Biochemist: The target is glutaredoxin: MSAHDVTIYWRPGCGYCTSLRAALGPDGSRAQWRNIWEDLEAAEVVRGINNGNEIVPTVVIDGKGYTNPDPALVHEALLE

The starting nanobody is: EVQLVESGGGLVQPGGSLRLSCAASGVTFTIVEMGWFRQAPGKGREFVATHELEDGVWRTNYADSVKGRFTISRDNAGNSVYLQMNSLRAEDTAVYYCLFIGIYPSDPKHEYTYWGQGTQVTVSS

Here is the predicted structure of the unmutated complex.
């Protein structure tokens, strides 16, 4: 089974982003990680999901956005 | 209605100095980070300097390209952040943006980032 399409929007120094990365461990490499400080288009995606607010981490799974979701939800999507 | 207003930009000769200021209004969140980024024409946004709060301790970070020349500081109230820029070079030419990151007590699982509108710094002989 192919993995879900998972993109994780993050920024350096974000505590919740660090926690998410740690919780996913090696499986986190299956997601695309987009640093919104370097990638202005990624920042626009985040703001679109969050009603104009720049909030990280924001995770997109198969086109649906989740604002700081439970890491287990993300991990499950990566393994399915 | 959070607003960040930068000031202090302008035209300066190589080797000169400028001091940027950023005043935040509408701040009802707990500030956990404040700092400065810059963007030169046709380039991406580049980290310059931050104050960040980690485990109750404020830490200061600088990009390698500005270490020893730029100094970030803040006022006692914490709603203003400053960037003292010394020994300016042509490659420092950019629009400089301030940023504040905060957490609202009513929404503690979300970390909000706010950017200013930018102030132009031009270093030219």
């Amino acid at each position: 089974m192919s993995a879900h399409d998972v993109t994780i929007y993050w920024r350096p120094g974000c505590g919740y982003c660090t926690s998410l990365r740690a919780a996913l461990g090696p499986d986190g490499s299956r997601a695309q990680w987009r640093n919104i400080w370097e990638d202005l288009e990624a920042a626009e995606v985040v703001r679109g999901i969050n009603n104009g607010n720049e909030i990280v981490p924001t995770v997109v799974i198969d086109g649906k956005g989740y604002t700081n979701p439970d890491p287990a939800l993300v991990h499950e999507a990566l393994l399915e | 209605e959070v607003q960040l207003v930068e000031s202090g930009g302008g035209l300066v000769q190589p080797g000169g100095s400028l001091r940027l200021s950023c005043a935040a209004s509408g701040v009802t969140f707990t500030i956990v980070e404040m700092g400065w980024f810059r963007q030169a024409p046709g380039k991406g946004r580049e980290f310059v300097a931050t104050h960040e709060l980690e485990d109750g301790v404020w830490r200061t970070n600088y990009a390698d390209s500005v270490k020893g020349r730029f100094t970030i500081s803040r006022d006692n109230a914490g709603n203003s952040v400053y960037l003292q820029m010394n020994s300016l070079r042509a490659e420092d030419t950019a629009v400089y943006y301030c940023l504040f990151i905060g957490i609202y007590p009513s929404d503690p699982k979300h970390e909000y980032t706010y950017w200013g509108q930018g102030t132009q710094v031009t270093v030219s002989s």

How does it sit?

Structural biologist: Mostly through CDR3, numbering each chain sequentially. That loop lies along the target's Tyr16, Asn53, Glu54, Ile55, Thr67 and Asn68. The binder's Glu33 and Glu111 pair with target Arg11, while framework Phe37, Arg45 and Trp115 meet target Trp37, Leu40 and Glu54, respectively. Every structure and outcome here comes from a computational prediction, not a measurement.

Biochemist: What does E52K/Y114L do?

Structural biologist: Glu52 in CDR2 has no stable contact, and Tyr114 in CDR3 grazes target Asn53. The candidate ranks lower, with no reliable pose. Lysine may be unwelcome near target Arg11, or the tyrosine may support its own loop.

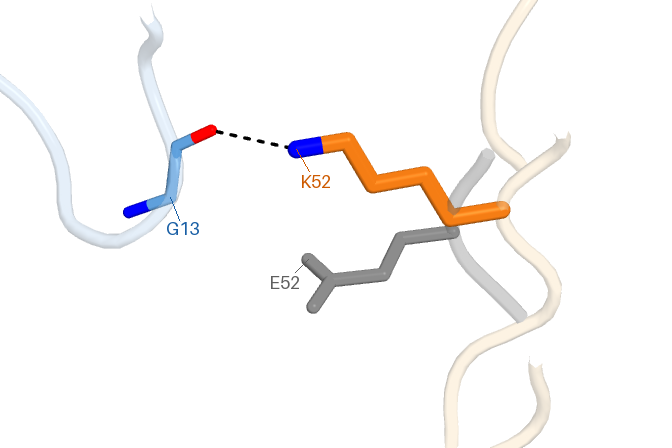
E52K beside target Gly13, with the old side chain gray, the new one orange and target residues blue. In every panel, a dashed line is a polar contact in that particular model; some don't hold up in repeat predictions, and the text doesn't count them.

Biochemist: And H110M/E111I?

Structural biologist: In CDR3, His110 rests on target Ile55 and Thr67, and Glu111 forms a salt bridge with target Arg11. Predicted binding is greatly reduced, and the placement becomes uncertain. Isoleucine cannot pair with arginine, a plausible cause, though methionine may contribute.

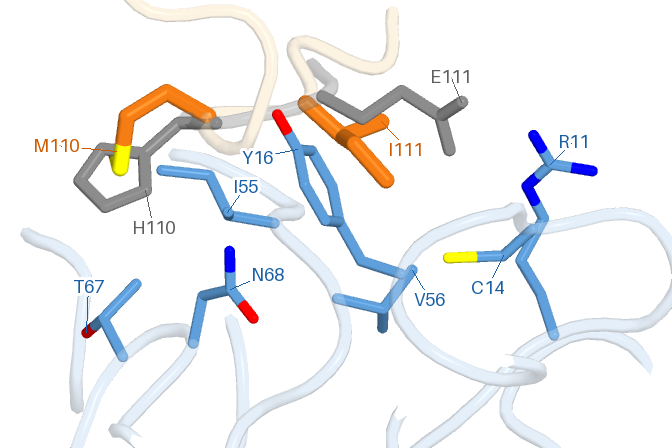
H110M/E111I overlaid on the earlier pose, near target Arg11, Ile55 and Thr67.

Biochemist: What about E52Q/P108G/K109R?

Structural biologist: Glu52 has no regular partner, while the backbones of CDR3's Pro108 and Lys109 hydrogen-bond to target Tyr16 and Asn68, respectively. This ranks higher and becomes the working design. Those bonds persist, Arg109 adds one to Asn68's backbone, and Gln52 brushes target Gly13. The binder's Arg45 gains a salt bridge with target Glu54, Leu99 meets target Trp37, and Thr113 shifts its backbone bond from target Glu54 to Asn53. Arginine's extra bond may help, but no replacement can be credited alone.

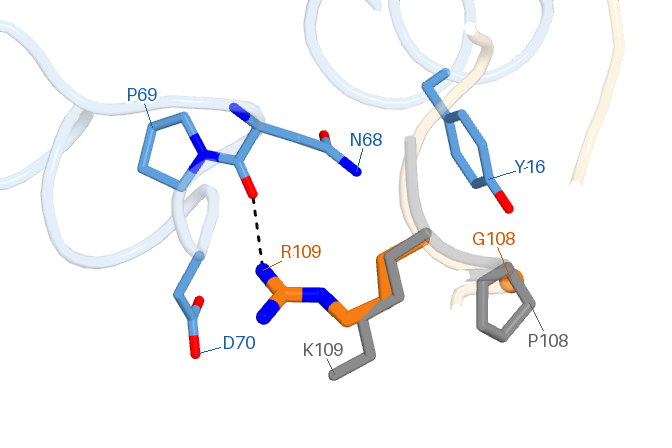
P108G and K109R with target Tyr16 and Asn68.

Biochemist: How does G108D/Y112Q fare?

Structural biologist: Gly108 bonds to target Tyr16 through its backbone, and CDR3's Tyr112 lies against target Asn53 and Ile55. The candidate scores far below the working design and has no dependable pose. Glutamine probably cannot supply the ring's broad packing surface, and aspartate may also disturb the loop.

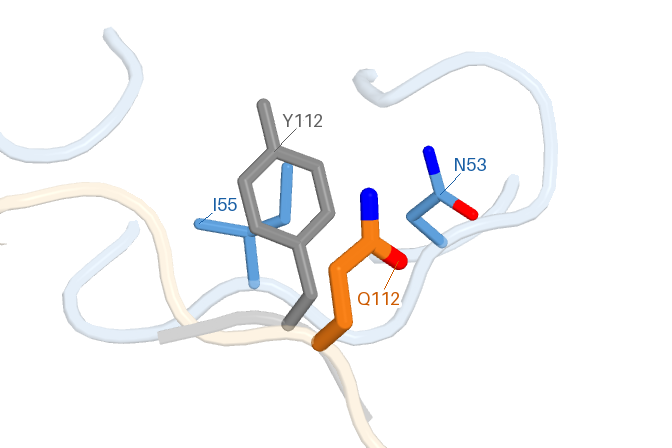
Y112Q beside target Asn53 and Ile55.

Biochemist: Suppose we take R109G/Y114W?

Structural biologist: Arg109 holds target Asn68 through both backbone and side chain, while Tyr114 skims target Asn53. We expect a much weaker binder. Gly109 bonds to target Tyr16 instead, His110 settles against target Asn68, and Trp114 remains marginal. Losing arginine's hold, with a second consecutive glycine, may loosen the loop.

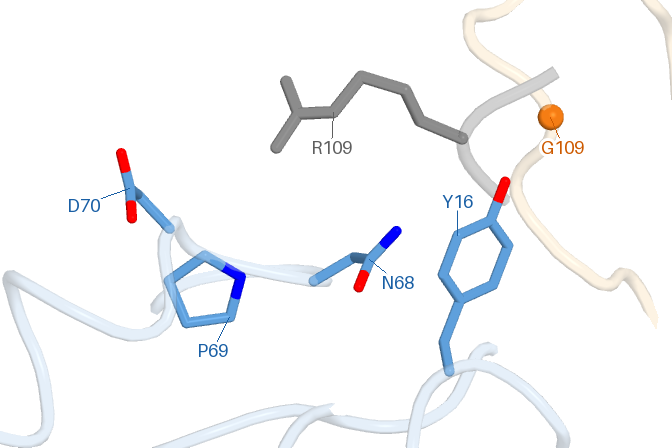
R109G near target Tyr16 and Asn68.

Biochemist: And I101Y/Y114D?

Structural biologist: Ile101 in CDR3 leans on target Arg11, and Tyr114 sits at the edge of target Asn53. This ranks far lower, without a trustworthy pose. Tyrosine may be too bulky beside the arginine, or aspartate may be repelled by target Glu54.

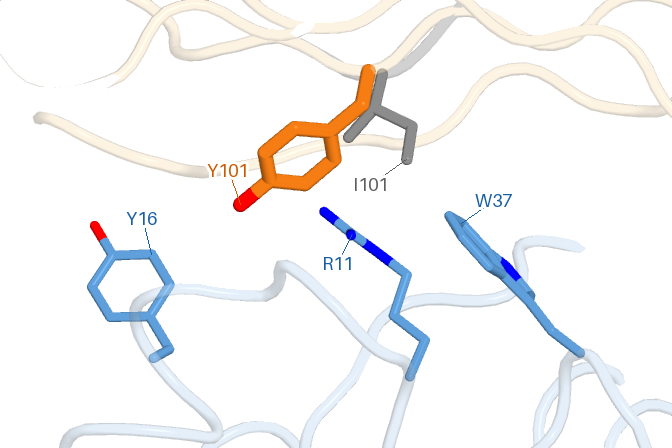
I101Y overlaid on the earlier pose, among target Arg11, Tyr16 and Trp37.

Biochemist: What happens with L99S/Y114W?

Structural biologist: Leu99 in CDR3 packs against target Trp37, and Tyr114 only just reaches target Asn53. Predicted binding is sharply reduced. Neither new residue keeps a stable contact, and the binder's Arg45 trades its salt bridge with target Glu54 for a bond to target Trp37's backbone. Serine is probably too small and polar to cover the indole, although Trp114 also appeared in an earlier loss.

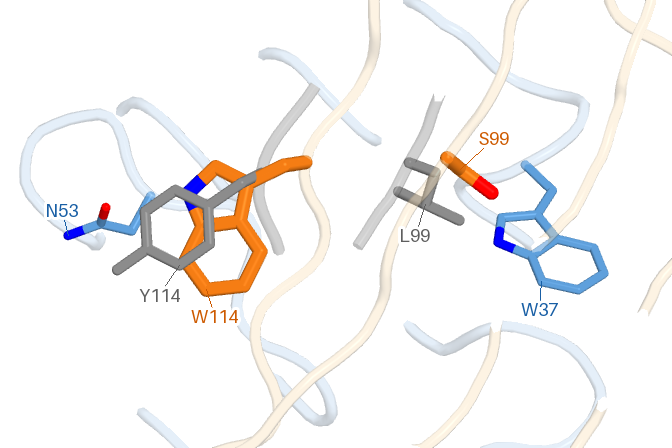
L99S/Y114W with target Trp37 and Asn53.

Biochemist: What of Y112R/T113D?

Structural biologist: Tyr112 covers target Asn53 and Ile55, and Thr113's backbone bonds to that asparagine. The pair scores well below the working design, leaving the pose unresolved. Arginine may cover isoleucine poorly, and aspartate would bring negative charge toward target Glu54.

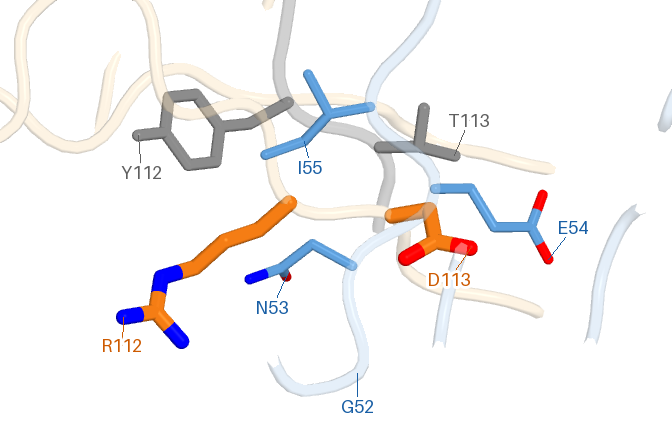
Y112R/T113D beside target Asn53, Glu54 and Ile55.

Biochemist: And E111R/Y112R?

Structural biologist: Glu111 pairs with target Arg11 and touches target Tyr16, while Tyr112 lies on target Asn53 and Ile55. A far weaker binder is expected, with no convincing placement. The likely trouble is that attraction to Arg11 becomes repulsion just as the neighboring aromatic packing disappears.

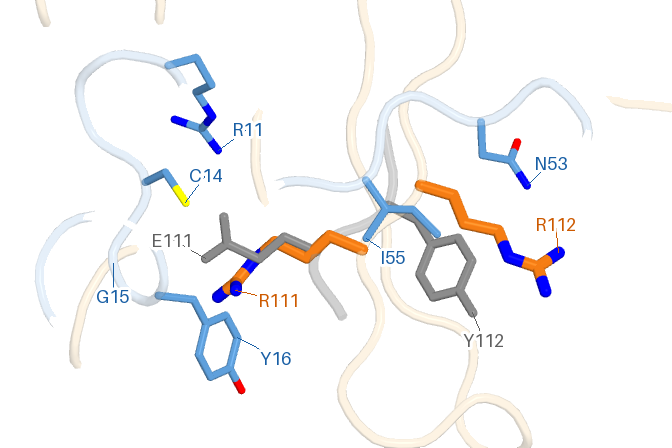
E111R/Y112R near target Arg11, Tyr16, Asn53 and Ile55.

Biochemist: Where does Q52E/T113I land?

Structural biologist: Gln52 lightly touches target Gly13, and Thr113 has its backbone bond to target Asn53. It ranks much lower. Ile113 keeps that bond and packs on target Glu54, but Glu52 has no lasting contact and the binder's Ile101 leaves target Arg11. Those carboxylate surroundings may suit threonine's hydroxyl better at 113, though the contacts hardly explain so large a drop.

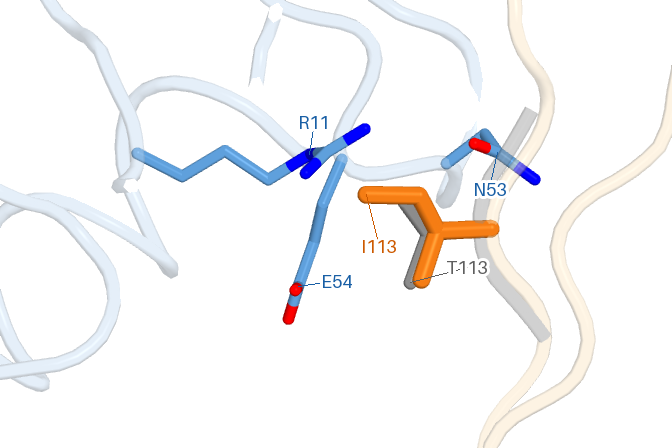
T113I with target Arg11, Asn53 and Glu54.

Biochemist: How about L99R/R109Y?

Structural biologist: Leu99 sits against target Trp37, and Arg109 hydrogen-bonds to target Asn68. Predicted binding is heavily reduced, and no firm pose emerges. Arginine at 99 may bury a charge in a hydrophobic patch, while tyrosine may not reproduce the bonding at 109.

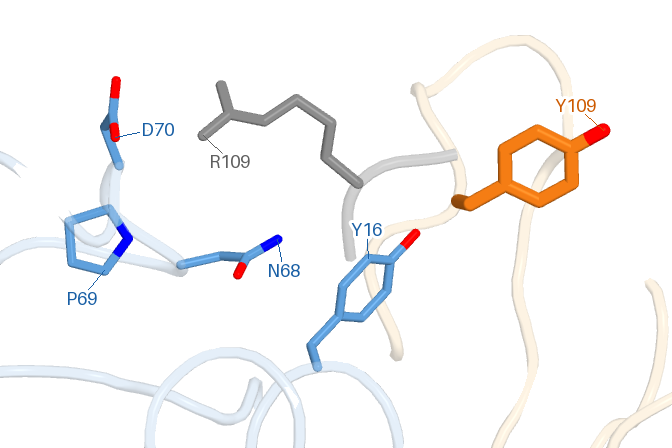
R109Y near target Tyr16 and Asn68.

Biochemist: And G108P/R109L?

Structural biologist: Gly108 bonds to target Tyr16, and Arg109 to target Asn68. The candidate scores below the working design. Both new residues retain the backbone bonds, but leucine's side chain cannot hydrogen-bond. Elsewhere, Ile101 gains target Trp37, Glu111 moves from target Tyr16 to Cys14, and Arg45 loses its salt bridge. The backbone bonds alone seem insufficient to match the working design.

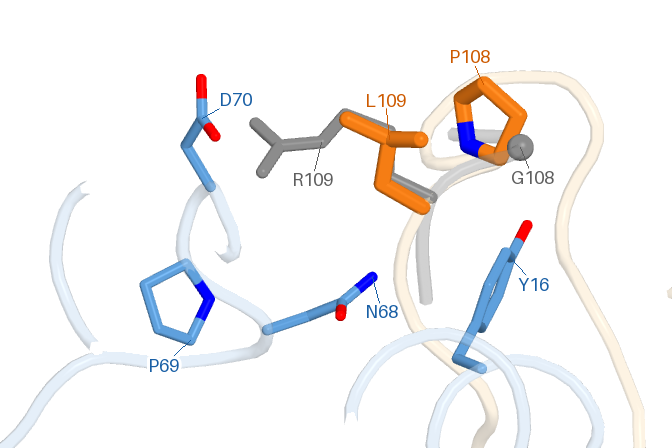
G108P/R109L beside target Tyr16 and Asn68.

Biochemist: What does E33Y/R109S give?

Structural biologist: Glu33 in CDR1 has a salt bridge to target Arg11, and Arg109 grips target Asn68. We expect a much weaker binder. Tyr33 packs against target Trp37 instead, and Ser109 keeps only the backbone bond. Serine may lack arginine's reach, or the ring may be too large at 33; the pair cannot separate these.

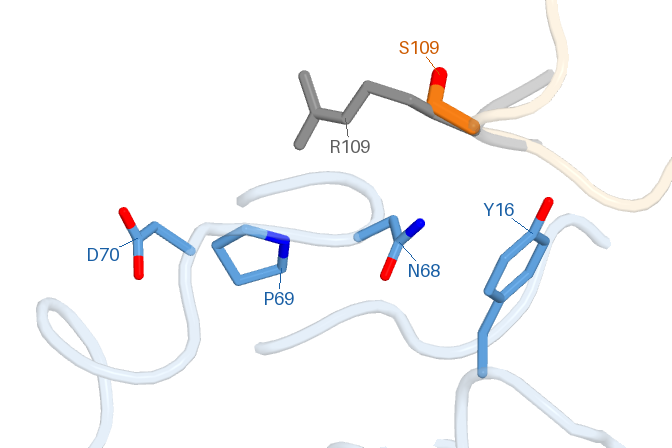
R109S with target Tyr16 and Asn68.

Biochemist: And V32I/G108A?

Structural biologist: Val32 in CDR1 has no consistent target contact, and Gly108 bonds to target Tyr16 through its backbone. Predicted binding is improved, so this is now the working design. Ile32 still makes no stable contact, Ala108 keeps the bond, and the binder's Arg45 is no longer close to the like-charged target Arg47. Alanine may steady the loop, or isoleucine may improve internal packing, but the contacts say little.

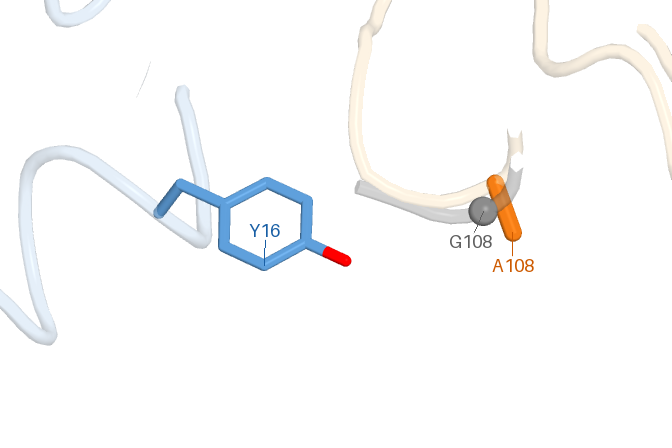
G108A beside target Tyr16.

Biochemist: What about I101Y/T113D?

Structural biologist: Ile101 now touches both target Arg11 and Trp37, and Thr113 bonds to target Asn53. This ranks far lower and yields no reliable pose. Each replacement has appeared in another large loss, consistent with crowding at 101 or repulsion from target Glu54 at 113, though neither is isolated.

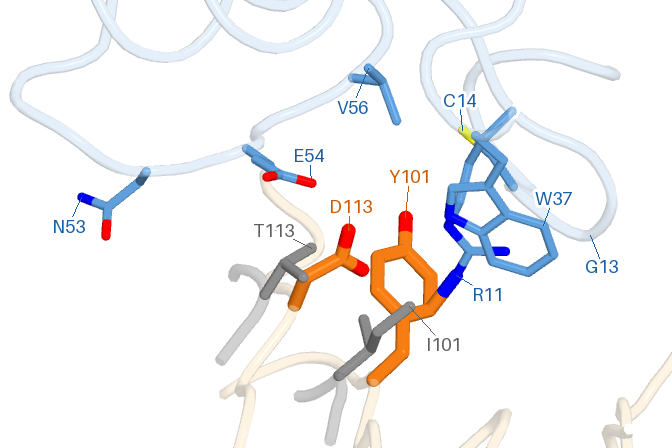
I101Y/T113D near target Arg11, Trp37, Asn53 and Glu54.

Biochemist: How does E33V/H110L fare?

Structural biologist: Glu33 pairs with target Arg11, and His110 rests on target Ile55 and Thr67. The candidate scores above the working design and takes its place. Val33 grazes target Arg11 and Trp37, and Leu110 packs on target Ile55. Gln52 exchanges a bond to target Gly13's backbone for one to Arg11, and the binder's own Glu54 meets Gly13, although Arg45 again approaches target Arg47. Leucine plausibly suits the hydrophobic Ile55, while Gln52 may compensate for the lost salt bridge.

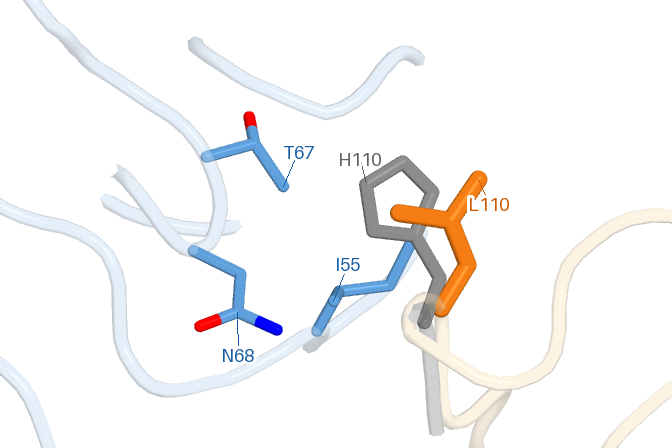
H110L with target Ile55, Thr67 and Asn68.

Biochemist: And L53F/E111K?

Structural biologist: Leu53 in CDR2 just brushes target Gly13, while Glu111 pairs with target Arg11 and touches target Tyr16. Predicted binding is greatly reduced, with the placement uncertain. Lysine probably repels Arg11, which fits the other losses involving 111, although phenylalanine's bulk could contribute.

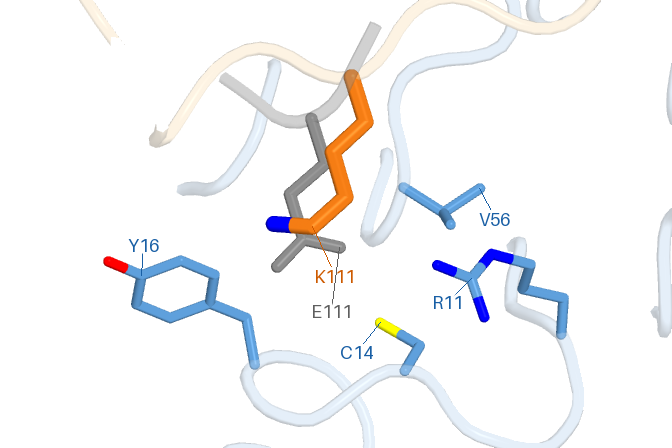
E111K among target Arg11, Cys14, Tyr16 and Val56.

Biochemist: Which design is best overall?

Structural biologist: The one carrying V32I/E33V/E52Q/P108A/K109R/H110L, which ranks far higher than the start and has a confidently predicted interface.

Its sequence is: EVQLVESGGGLVQPGGSLRLSCAASGVTFTIIVMGWFRQAPGKGREFVATHQLEDGVWRTNYADSVKGRFTISRDNAGNSVYLQMNSLRAEDTAVYYCLFIGIYPSDARLEYTYWGQGTQVTVSS

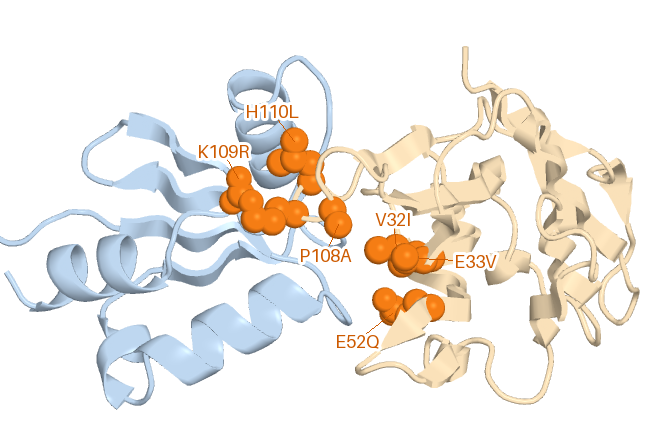
The final complex, with the target pale blue, the binder pale orange and side chains that differ from the start as orange spheres.

Biochemist: So what does this target want from a binder?

Structural biologist: The predictions favor a CDR3 that combines backbone hydrogen bonds with well-matched side chains. Around target Arg11, they favor an acid at 111, compact hydrophobic Ile101 and neutral, hydrogen-bonding Gln52; the acid at 33 is dispensable, at least with Val33 and Leu110 together. Target Trp37 is covered by the binder's Phe37, Phe47, Thr50 and Leu99, and target Ile55 by aliphatic Leu110 and aromatic Tyr112. Small Ala108 and long, polar Arg109 suit target Tyr16 and Asn68, while Thr113, Trp115 and Arg45 give target Glu54 polar partners.

They disfavor positive charge at 111, an acid at 113, a bulky ring at 101, polar replacements at 99 or 112, and giving up Arg109. Even lightly engaged Tyr114 is replaced only in candidates that rank lower. Because every candidate changes several residues, these preferences remain inferences from combinations.